# Side-chain swaps in a nanobody against a predicted lactoylglutathione lyase

A phenylalanine in a loop, with a second one beside it, marks the site on this target, a predicted lactoylglutathione lyase from Thermoactinomycetaceae. Every structure here, and every gain, loss or tie, comes from calculation rather than experiment.

Target: MYQKIHREGIEVHRWVEPSGIYETHLHVRDLKKSVSFYQNQLGLKLCYSEPERKLAFFWVGQARQQMLGLWEKPEDQIVRSHFAFSVSLRDLELAPAFLAEQGIKYRDFFGNPGGEPTVHSWMPAASLYFEDPDGHSLEYIALLPEGPRPELGAIPLSRWRELHQQIDKK

Starting nanobody: QVQLVESGGGLVQPGGSLRLSCVASGFALSDYVNNWFRQAPGKEREFVAGVDWSGRSTYYADSVKGRFTVSRDDAKNTVYLQMNSLKPEDTGVYYCKRLDYGGVDELWGQGTQVTVSS

Folding the sequences together gives this model.
Amino acid sequence: MYQKIHREGIEVHRWVEPSGIYETHLHVRDLKKSVSFYQNQLGLKLCYSEPERKLAFFWVGQARQQMLGLWEKPEDQIVRSHFAFSVSLRDLELAPAFLAEQGIKYRDFFGNPGGEPTVHSWMPAASLYFEDPDGHSLEYIALLPEGPRPELGAIPLSRWRELHQQIDKK
Amino acid sequence: QVQLVESGGGLVQPGGSLRLSCVASGFALSDYVNNWFRQAPGKEREFVAGVDWSGRSTYYADSVKGRFTVSRDDAKNTVYLQMNSLKPEDTGVYYCKRLDYGGVDELWGQGTQVTVSS
């Protein structure tokens, strides 16, 4: 049952409106290995752990903005999951070099290893994909400033820029 | 039950053409990204071509651009790879792959051999 809210003689219906996803959790087969991956390779800040309960939590972005939780589980209980980290377009353009430096293989949307970022034209946003130690599908995604172009489908970032006459300013 | 089956490979002379087919069973190809990869002896699998779930956006490795065309027939639940102007370096096992938008649900076919030799 939704709650009706009255304000200045005008009836207004108000829903609970989430402002974002504060946290998500992953099951991992080897917590120490995964903590090393997210902390030492991806650079997330560890904020809480309970070794006896086999869990660890990381800030995503600044402290108290978003969190990632890791829970160690038996291998037969691991279900591959997906989520995307929001990043700036500048950081997305740096991500290939960053991931390569960390020894992390990455791919474009089509599965081409070492490809340039893919634009999902309907959002629009540019994306790059990689995996954690358990095969969870991770993504860096950056919103693009142009309007949606769903008719274009998924195209390379370089092609998106040609169509919009944007010059790579790196 | 849920599978991808490639066909259409064979022996062809340089400059020749082949059309590969990949038939999906147990799911609709239009719910996934549909890709072709290939693997030469002693090498890792490499991306060749792909088509998104809508069937409208295609992407090609630089080595095959202008020579290969990927397409999909949703009524036959089949993805094709038309290979023209074949070169000896195109030799390898060609695999069909599906992948969901999240990159979690992937499936590979068993592969079909393509040999380009005079």

Numbering is sequential along each chain, with no antibody scheme. Each trial swaps nanobody residues in the incumbent, the best design so far.

1. What do R56Y, G102L and G103F do together? In CDR2, R56 grazes target P150 and E151. In CDR3, the backbone of G102 hydrogen-bonds to target H82 and S137, and that of G103 to R80. Predicted binding is weaker, and no reliable pose emerges. Large side chains may crowd this stretch of backbone, though no single swap can be blamed.

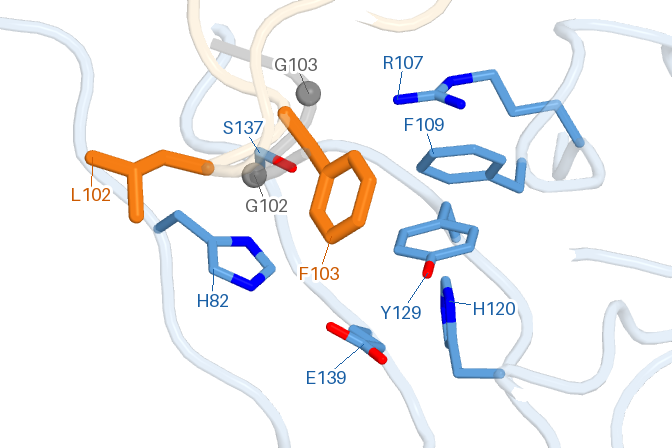
G103F and G102L near target H82, F109 and S137, with old side chains gray, new ones orange and target residues blue. Each close-up shows one of several predicted models, with close polar atoms joined by dashes; only those that persist from model to model count as bonds in the text.

2. How does the design take N35W, D52Q and G103N? N35 in CDR1 hydrogen-bonds to the backbone of target F110. D52 in CDR2 lies against F110 and bonds to the A154 backbone, while G103 holds R80. The set is expected to hurt. Its pose is uncertain, but tryptophan may be too large for position 35, and a glycine is again lost.

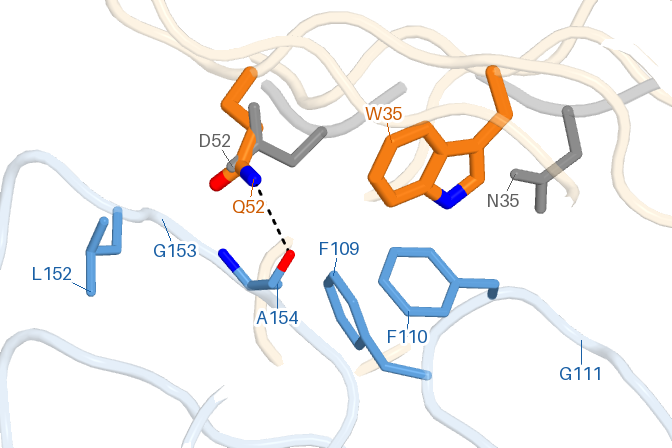
D52Q and N35W near target F109, F110 and A154.

3. What follows from L99F, Y101L and G102N, all in CDR3? L99 brushes target R107 and F109, Y101 rests on F109 and H120, and G102 bonds to H82 and S137. The combination is predicted to be deleterious and cannot be placed with confidence. Losing the ring at 101 or the glycine's flexibility could each contribute.

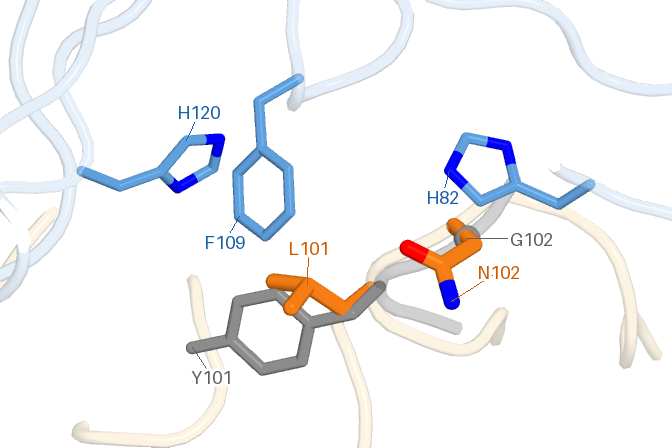
G102N and Y101L near target H82, F109 and H120.

4. How do D52P, Y101L and G103R fare? D52 meets target F110 and A154, Y101 meets F109 and H120, and G103 bonds to R80. The model gives weaker binding and no dependable pose. Proline may distort CDR2, and the new arginine could be repelled by target R80.

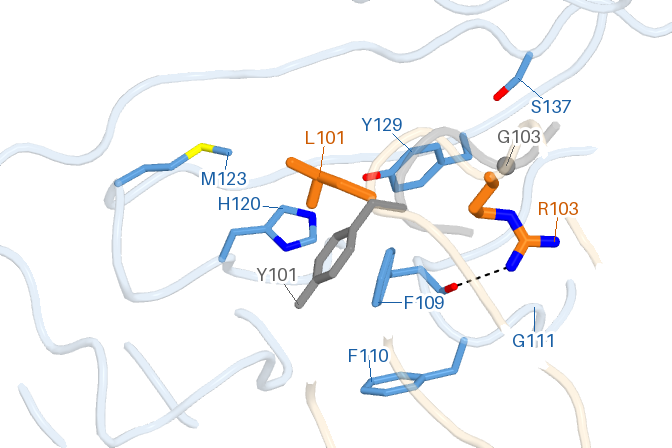
G103R and Y101L near target F109, H120 and S137.

5. What about A28T, L99K and E106Y? A28 in CDR1 has no lasting contact, L99 skims target R107 and F109, and E106 in CDR3 just reaches R80. These swaps are expected to hurt, and the pose is unresolved. They add a positive charge and remove a negative one near target arginines, which is plausibly unfavorable.

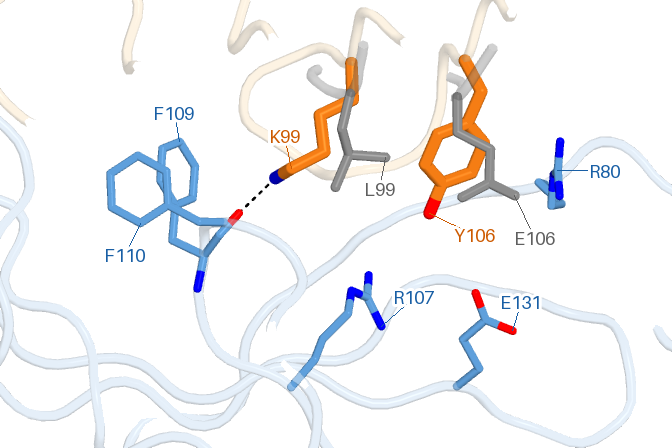
L99K and E106Y near target R80, R107 and F109.

6. What does Y101F do alone? The tyrosine lies against target F109 and H120. Removing its hydroxyl is predicted to be neutral, so the incumbent stays. Phenylalanine keeps both contacts and also reaches M123, suggesting that the ring does most of the work here.

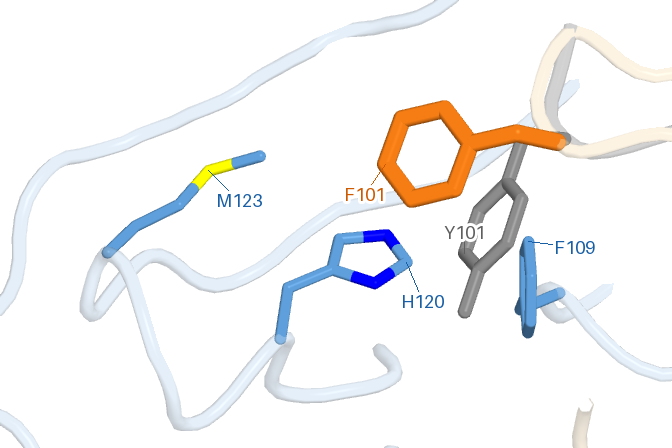
Y101F with target F109, H120 and M123.

7. And L99Y alone? The leucine makes only glancing contact with target R107 and F109. Predicted binding is about the same, and the swap is not kept. Yet tyrosine hydrogen-bonds to the backbone of F109 and F110 and leans on F110. Elsewhere, nanobody F47 reaches G111, Y101 bonds to W122, and E106 forms a salt bridge with R80. These contacts do not explain the tie.

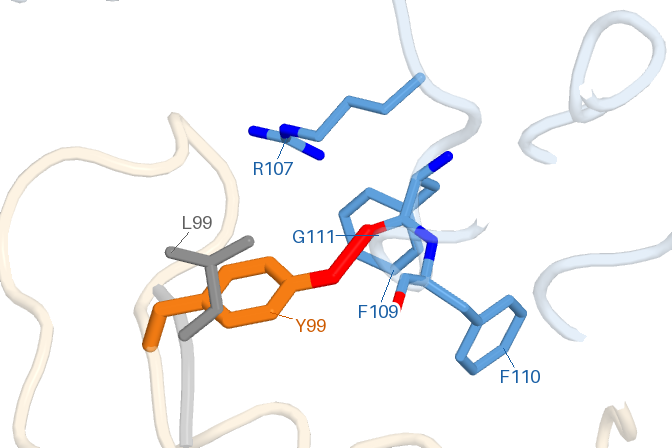
L99Y with target R107, F109, F110 and G111.

8. What comes of N35Q, S57L and Y59K? N35 bonds to the target's F110 backbone. In CDR2, S57 sits against G153 and A154 and bonds to the A154 backbone, while Y59 covers F110, N112 and P156. The result is predicted to be deleterious, with no trustworthy pose. One possible cost is that leucine's side chain cannot hydrogen-bond as serine's can.

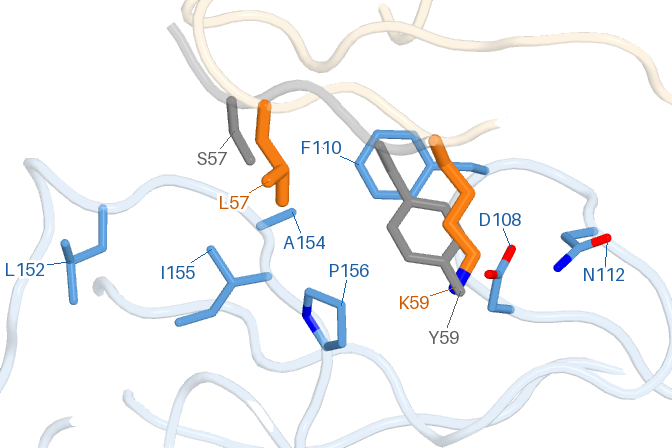
S57L and Y59K near target F110, N112 and A154.

9. Where do N35I, R56Y and L99V lead? N35 bonds to the target's F110 backbone, R56 grazes P150 and E151, and L99 brushes R107 and F109. Little change is expected, and the incumbent stands. I35 trades the hydrogen bond for packing against F110, Y56 stays peripheral, and V99 has no stable contact. The tolerance of Y56 points toward the glycine swaps as the problem in trial 1.

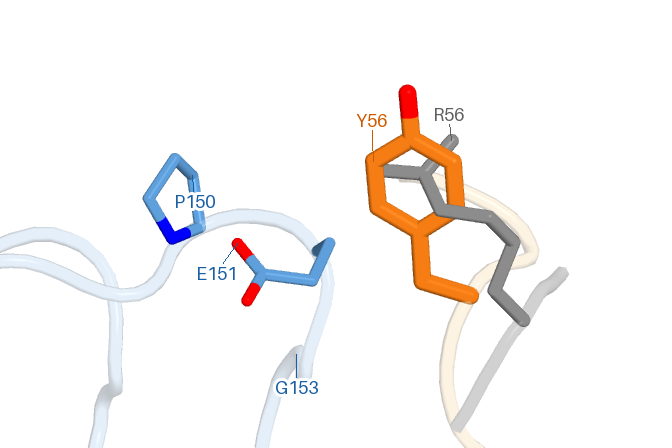
R56Y with target P150, E151 and G153.

10. What happens with D52E, S57N and L99Y? D52 touches target F110, S57 touches G153 and A154, and both bond to the A154 backbone. L99 lightly meets R107 and F109. Predicted binding is stronger, and all three swaps enter the incumbent. E52 stays on F110 but gives up the A154 bond. N57 touches F110 and bonds to the backbone of L152 and A154, while Y99 lies along R107 and bonds to the backbone of F109 and G111. In the framework, E44 gains a salt bridge with target K105, and F47 shifts from F110 to G111. Since L99Y alone was neutral, the gain probably involves the CDR2 swaps, perhaps through asparagine's amide reaching more target backbone.

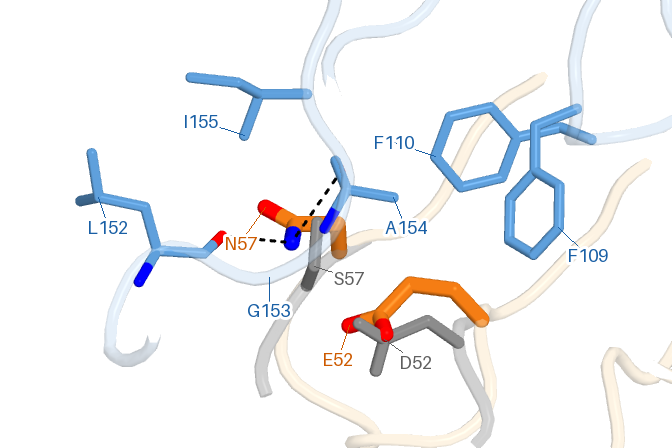
S57N and D52E with target F110, L152 and A154.

11. What is the effect of V33R, R56V and G103Y? V33 in CDR1 presses on target F109, R56 now rests on E151 and bonds to its backbone, and G103 holds R80. The set is expected to hurt badly, and no convincing pose remains. A long, charged residue probably suits the F109 ring poorly, and tyrosine may crowd CDR3.

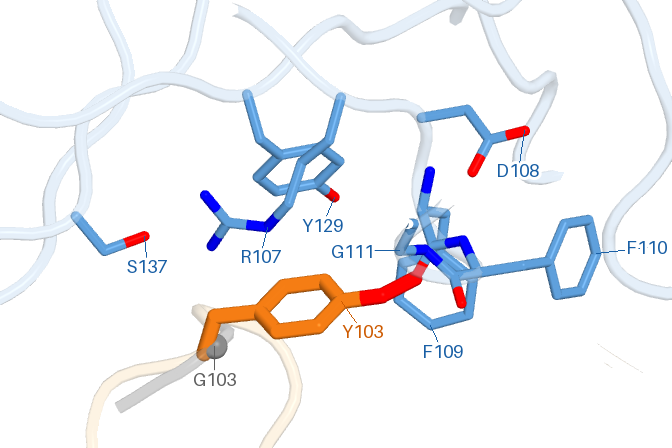
G103Y near target R107, F109 and S137.

12. How do N57V, Y99F and Y101F compare? N57 bonds to the target backbone at L152 and A154, Y99 to that at F109 and G111, and Y101 now bonds to H120. Predicted binding is weaker. Both new rings still pack against F109, but these hydrogen bonds vanish and V57 only skims the surface. Nanobody F47 also leaves G111, and E106 sits near the like charge of target E131. Since Y101F was neutral earlier, the polar groups at 57 and 99 are the likelier losses.

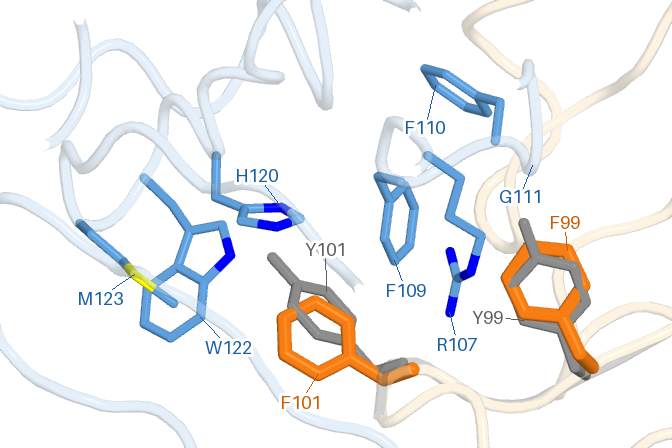
Y101F and Y99F with target F109, F110 and H120.

13. What do V33K, R56I and Y101T bring? V33 contacts target F109, R56 bonds to the E151 backbone, and Y101 spans F109 and H120. The swaps are predicted to be strongly deleterious. Without a reliable pose the cause is uncertain, but F109 would get a charged neighbor while losing an aromatic one.

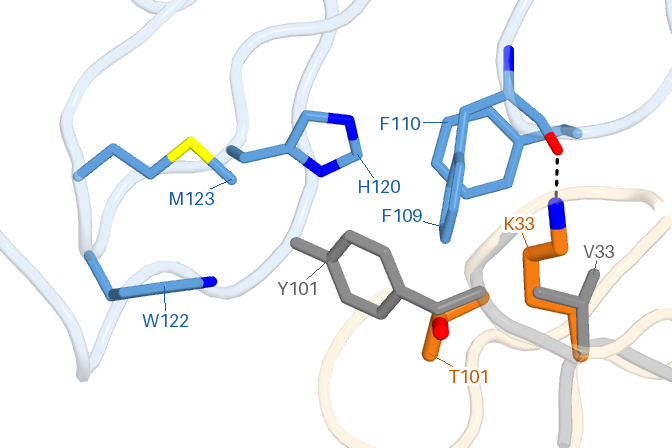
Y101T and V33K near target F109, F110 and H120.

14. What about W53K, N57Q and Y101F? W53 in CDR2 rests on target F109, N57 bonds to L152 and A154, and Y101 meets F109 and H120. Modelled binding is much weaker, with no settled pose. Lysine again brings charge toward F109, and glutamine may be too long for asparagine's hydrogen bonds.

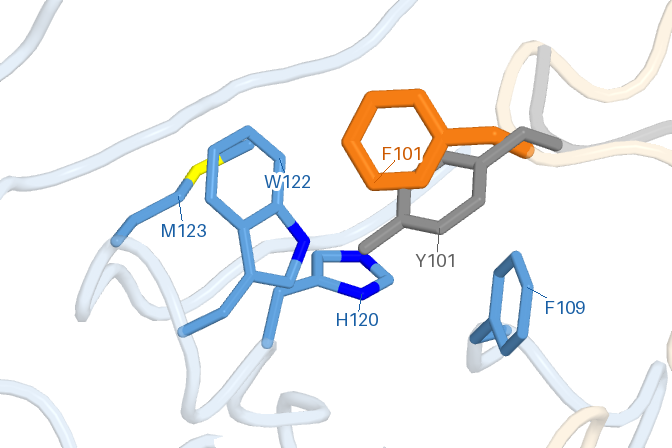
Y101F near target F109, H120, W122 and M123.

15. What results from A28T, D31E and Y59S? A28 and D31 in CDR1 make no persistent contact, while Y59 lies on target F110 and P156. The trio is expected to help greatly and is carried forward. T28 and E31 remain off the interface. S59 keeps touching F110 and hydrogen-bonds to N112. Nanobody F47 regains F110, E52 reaches F109, and N57 settles against A154. The smaller serine may let its neighbors fit closer, though it is not tested alone.

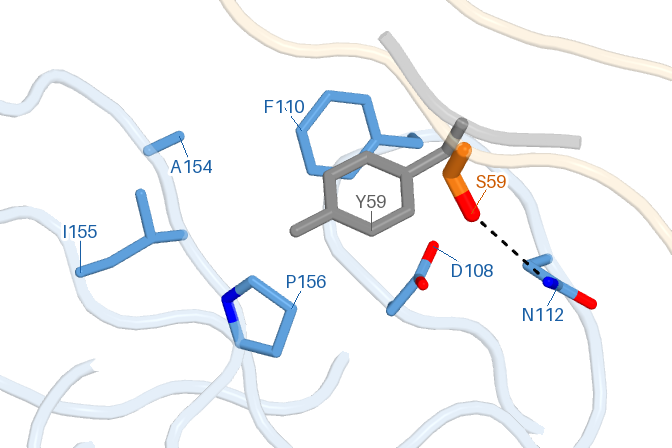
Y59S with target F110, N112 and P156.

16. How do V33I, E52D and Y99N play out? V33 and E52 both touch target F109 and F110, and E52 also touches A154. Y99 packs against and bonds to R107, and bonds to the backbone from F109 to G111. The set is predicted to be deleterious. I33 keeps valine's contacts, but N99 has no steady partner, probably being too short. D52 leaves F109 and bonds to the A154 backbone, while nanobody N57 loses its own bond there.

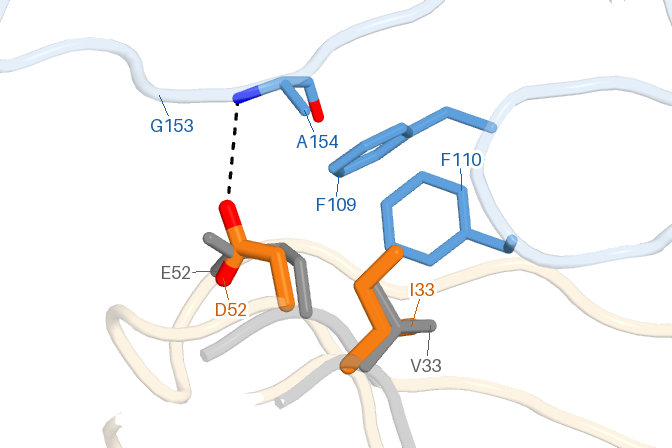
E52D and V33I with target F109, F110 and A154.

17. What do Y99D, Y101F and G102R do? Y99 engages target R107 and F109 through G111, Y101 covers F109, H120 and M123, and G102 bonds to H82 and S137. Predicted binding is far weaker. D99 finds no lasting contact despite the nearby arginine, F101 loses M123, and nanobody E52 leaves F109. R102 keeps the backbone bonds and packs against H82, so losing tyrosine's reach at 99 is the most visible suspect.

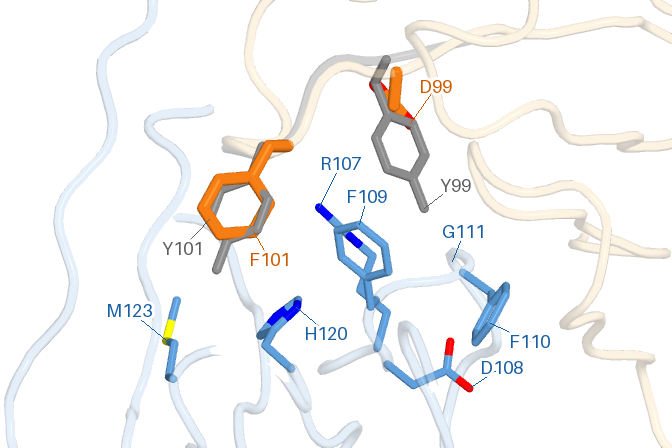
Y101F and Y99D near target R107, F109 and H120.

18. What does W53M do alone? The tryptophan rests on target F109. The swap is expected to help and joins the incumbent. Methionine touches the same residue, so the contacts leave the gain unexplained. A flexible nonpolar chain may simply fit the ring more easily.

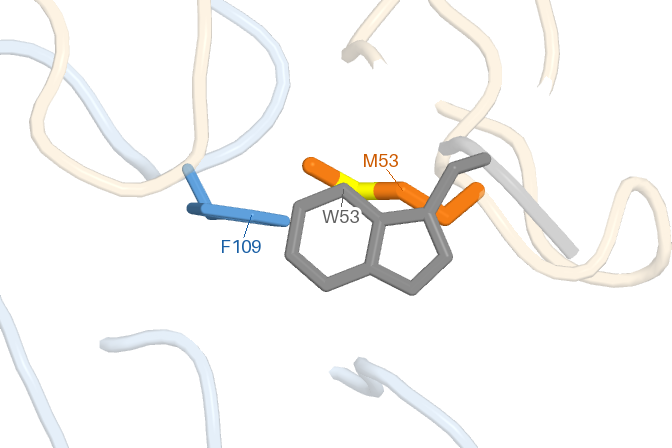
W53M with target F109.

The best design overall carries A28T, D31E, D52E, W53M, S57N, Y59S and L99Y. Its predicted binding is far stronger than the starting nanobody's, and its interface is modelled with confidence.

Final nanobody: QVQLVESGGGLVQPGGSLRLSCVASGFTLSEYVNNWFRQAPGKEREFVAGVEMSGRNTSYADSVKGRFTVSRDDAKNTVYLQMNSLKPEDTGVYYCKRYDYGGVDELWGQGTQVTVSS

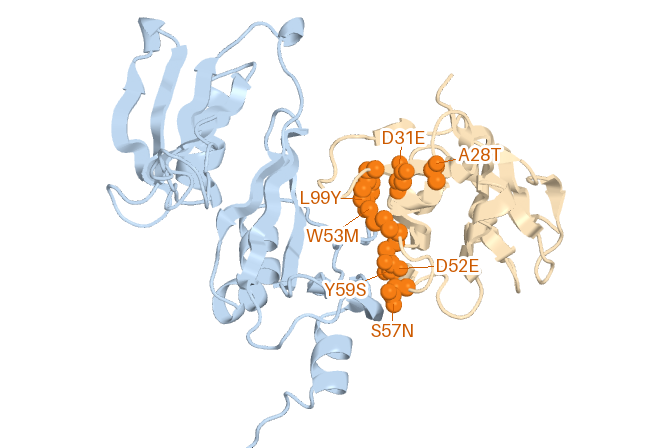
The final complex, with the target pale blue, the nanobody pale orange and side chains that differ from the start as orange spheres.

The predictions favor a binder that surrounds target F109 and F110 with nonpolar surface: valine at 33, framework F47, methionine at 53 and an aromatic ring at 101. Around that core, they favor polar groups of suitable length. Nanobody Y99 reaches target R107 and the F109–G111 backbone, N57 bonds to the L152 and A154 backbone, and the small S59 bonds to N112. E52 packs beside both phenylalanines, and E44 and E106 pair with target K105 and R80. Most of these preferences are inferred from grouped swaps.

The predictions also favor keeping G102 and G103, whose backbone meets target H82, S137 and R80, since every set replacing either is expected to hurt. They argue against positive charges at 33 or 53, a nonaromatic residue at 101, and short polar replacements for Y99.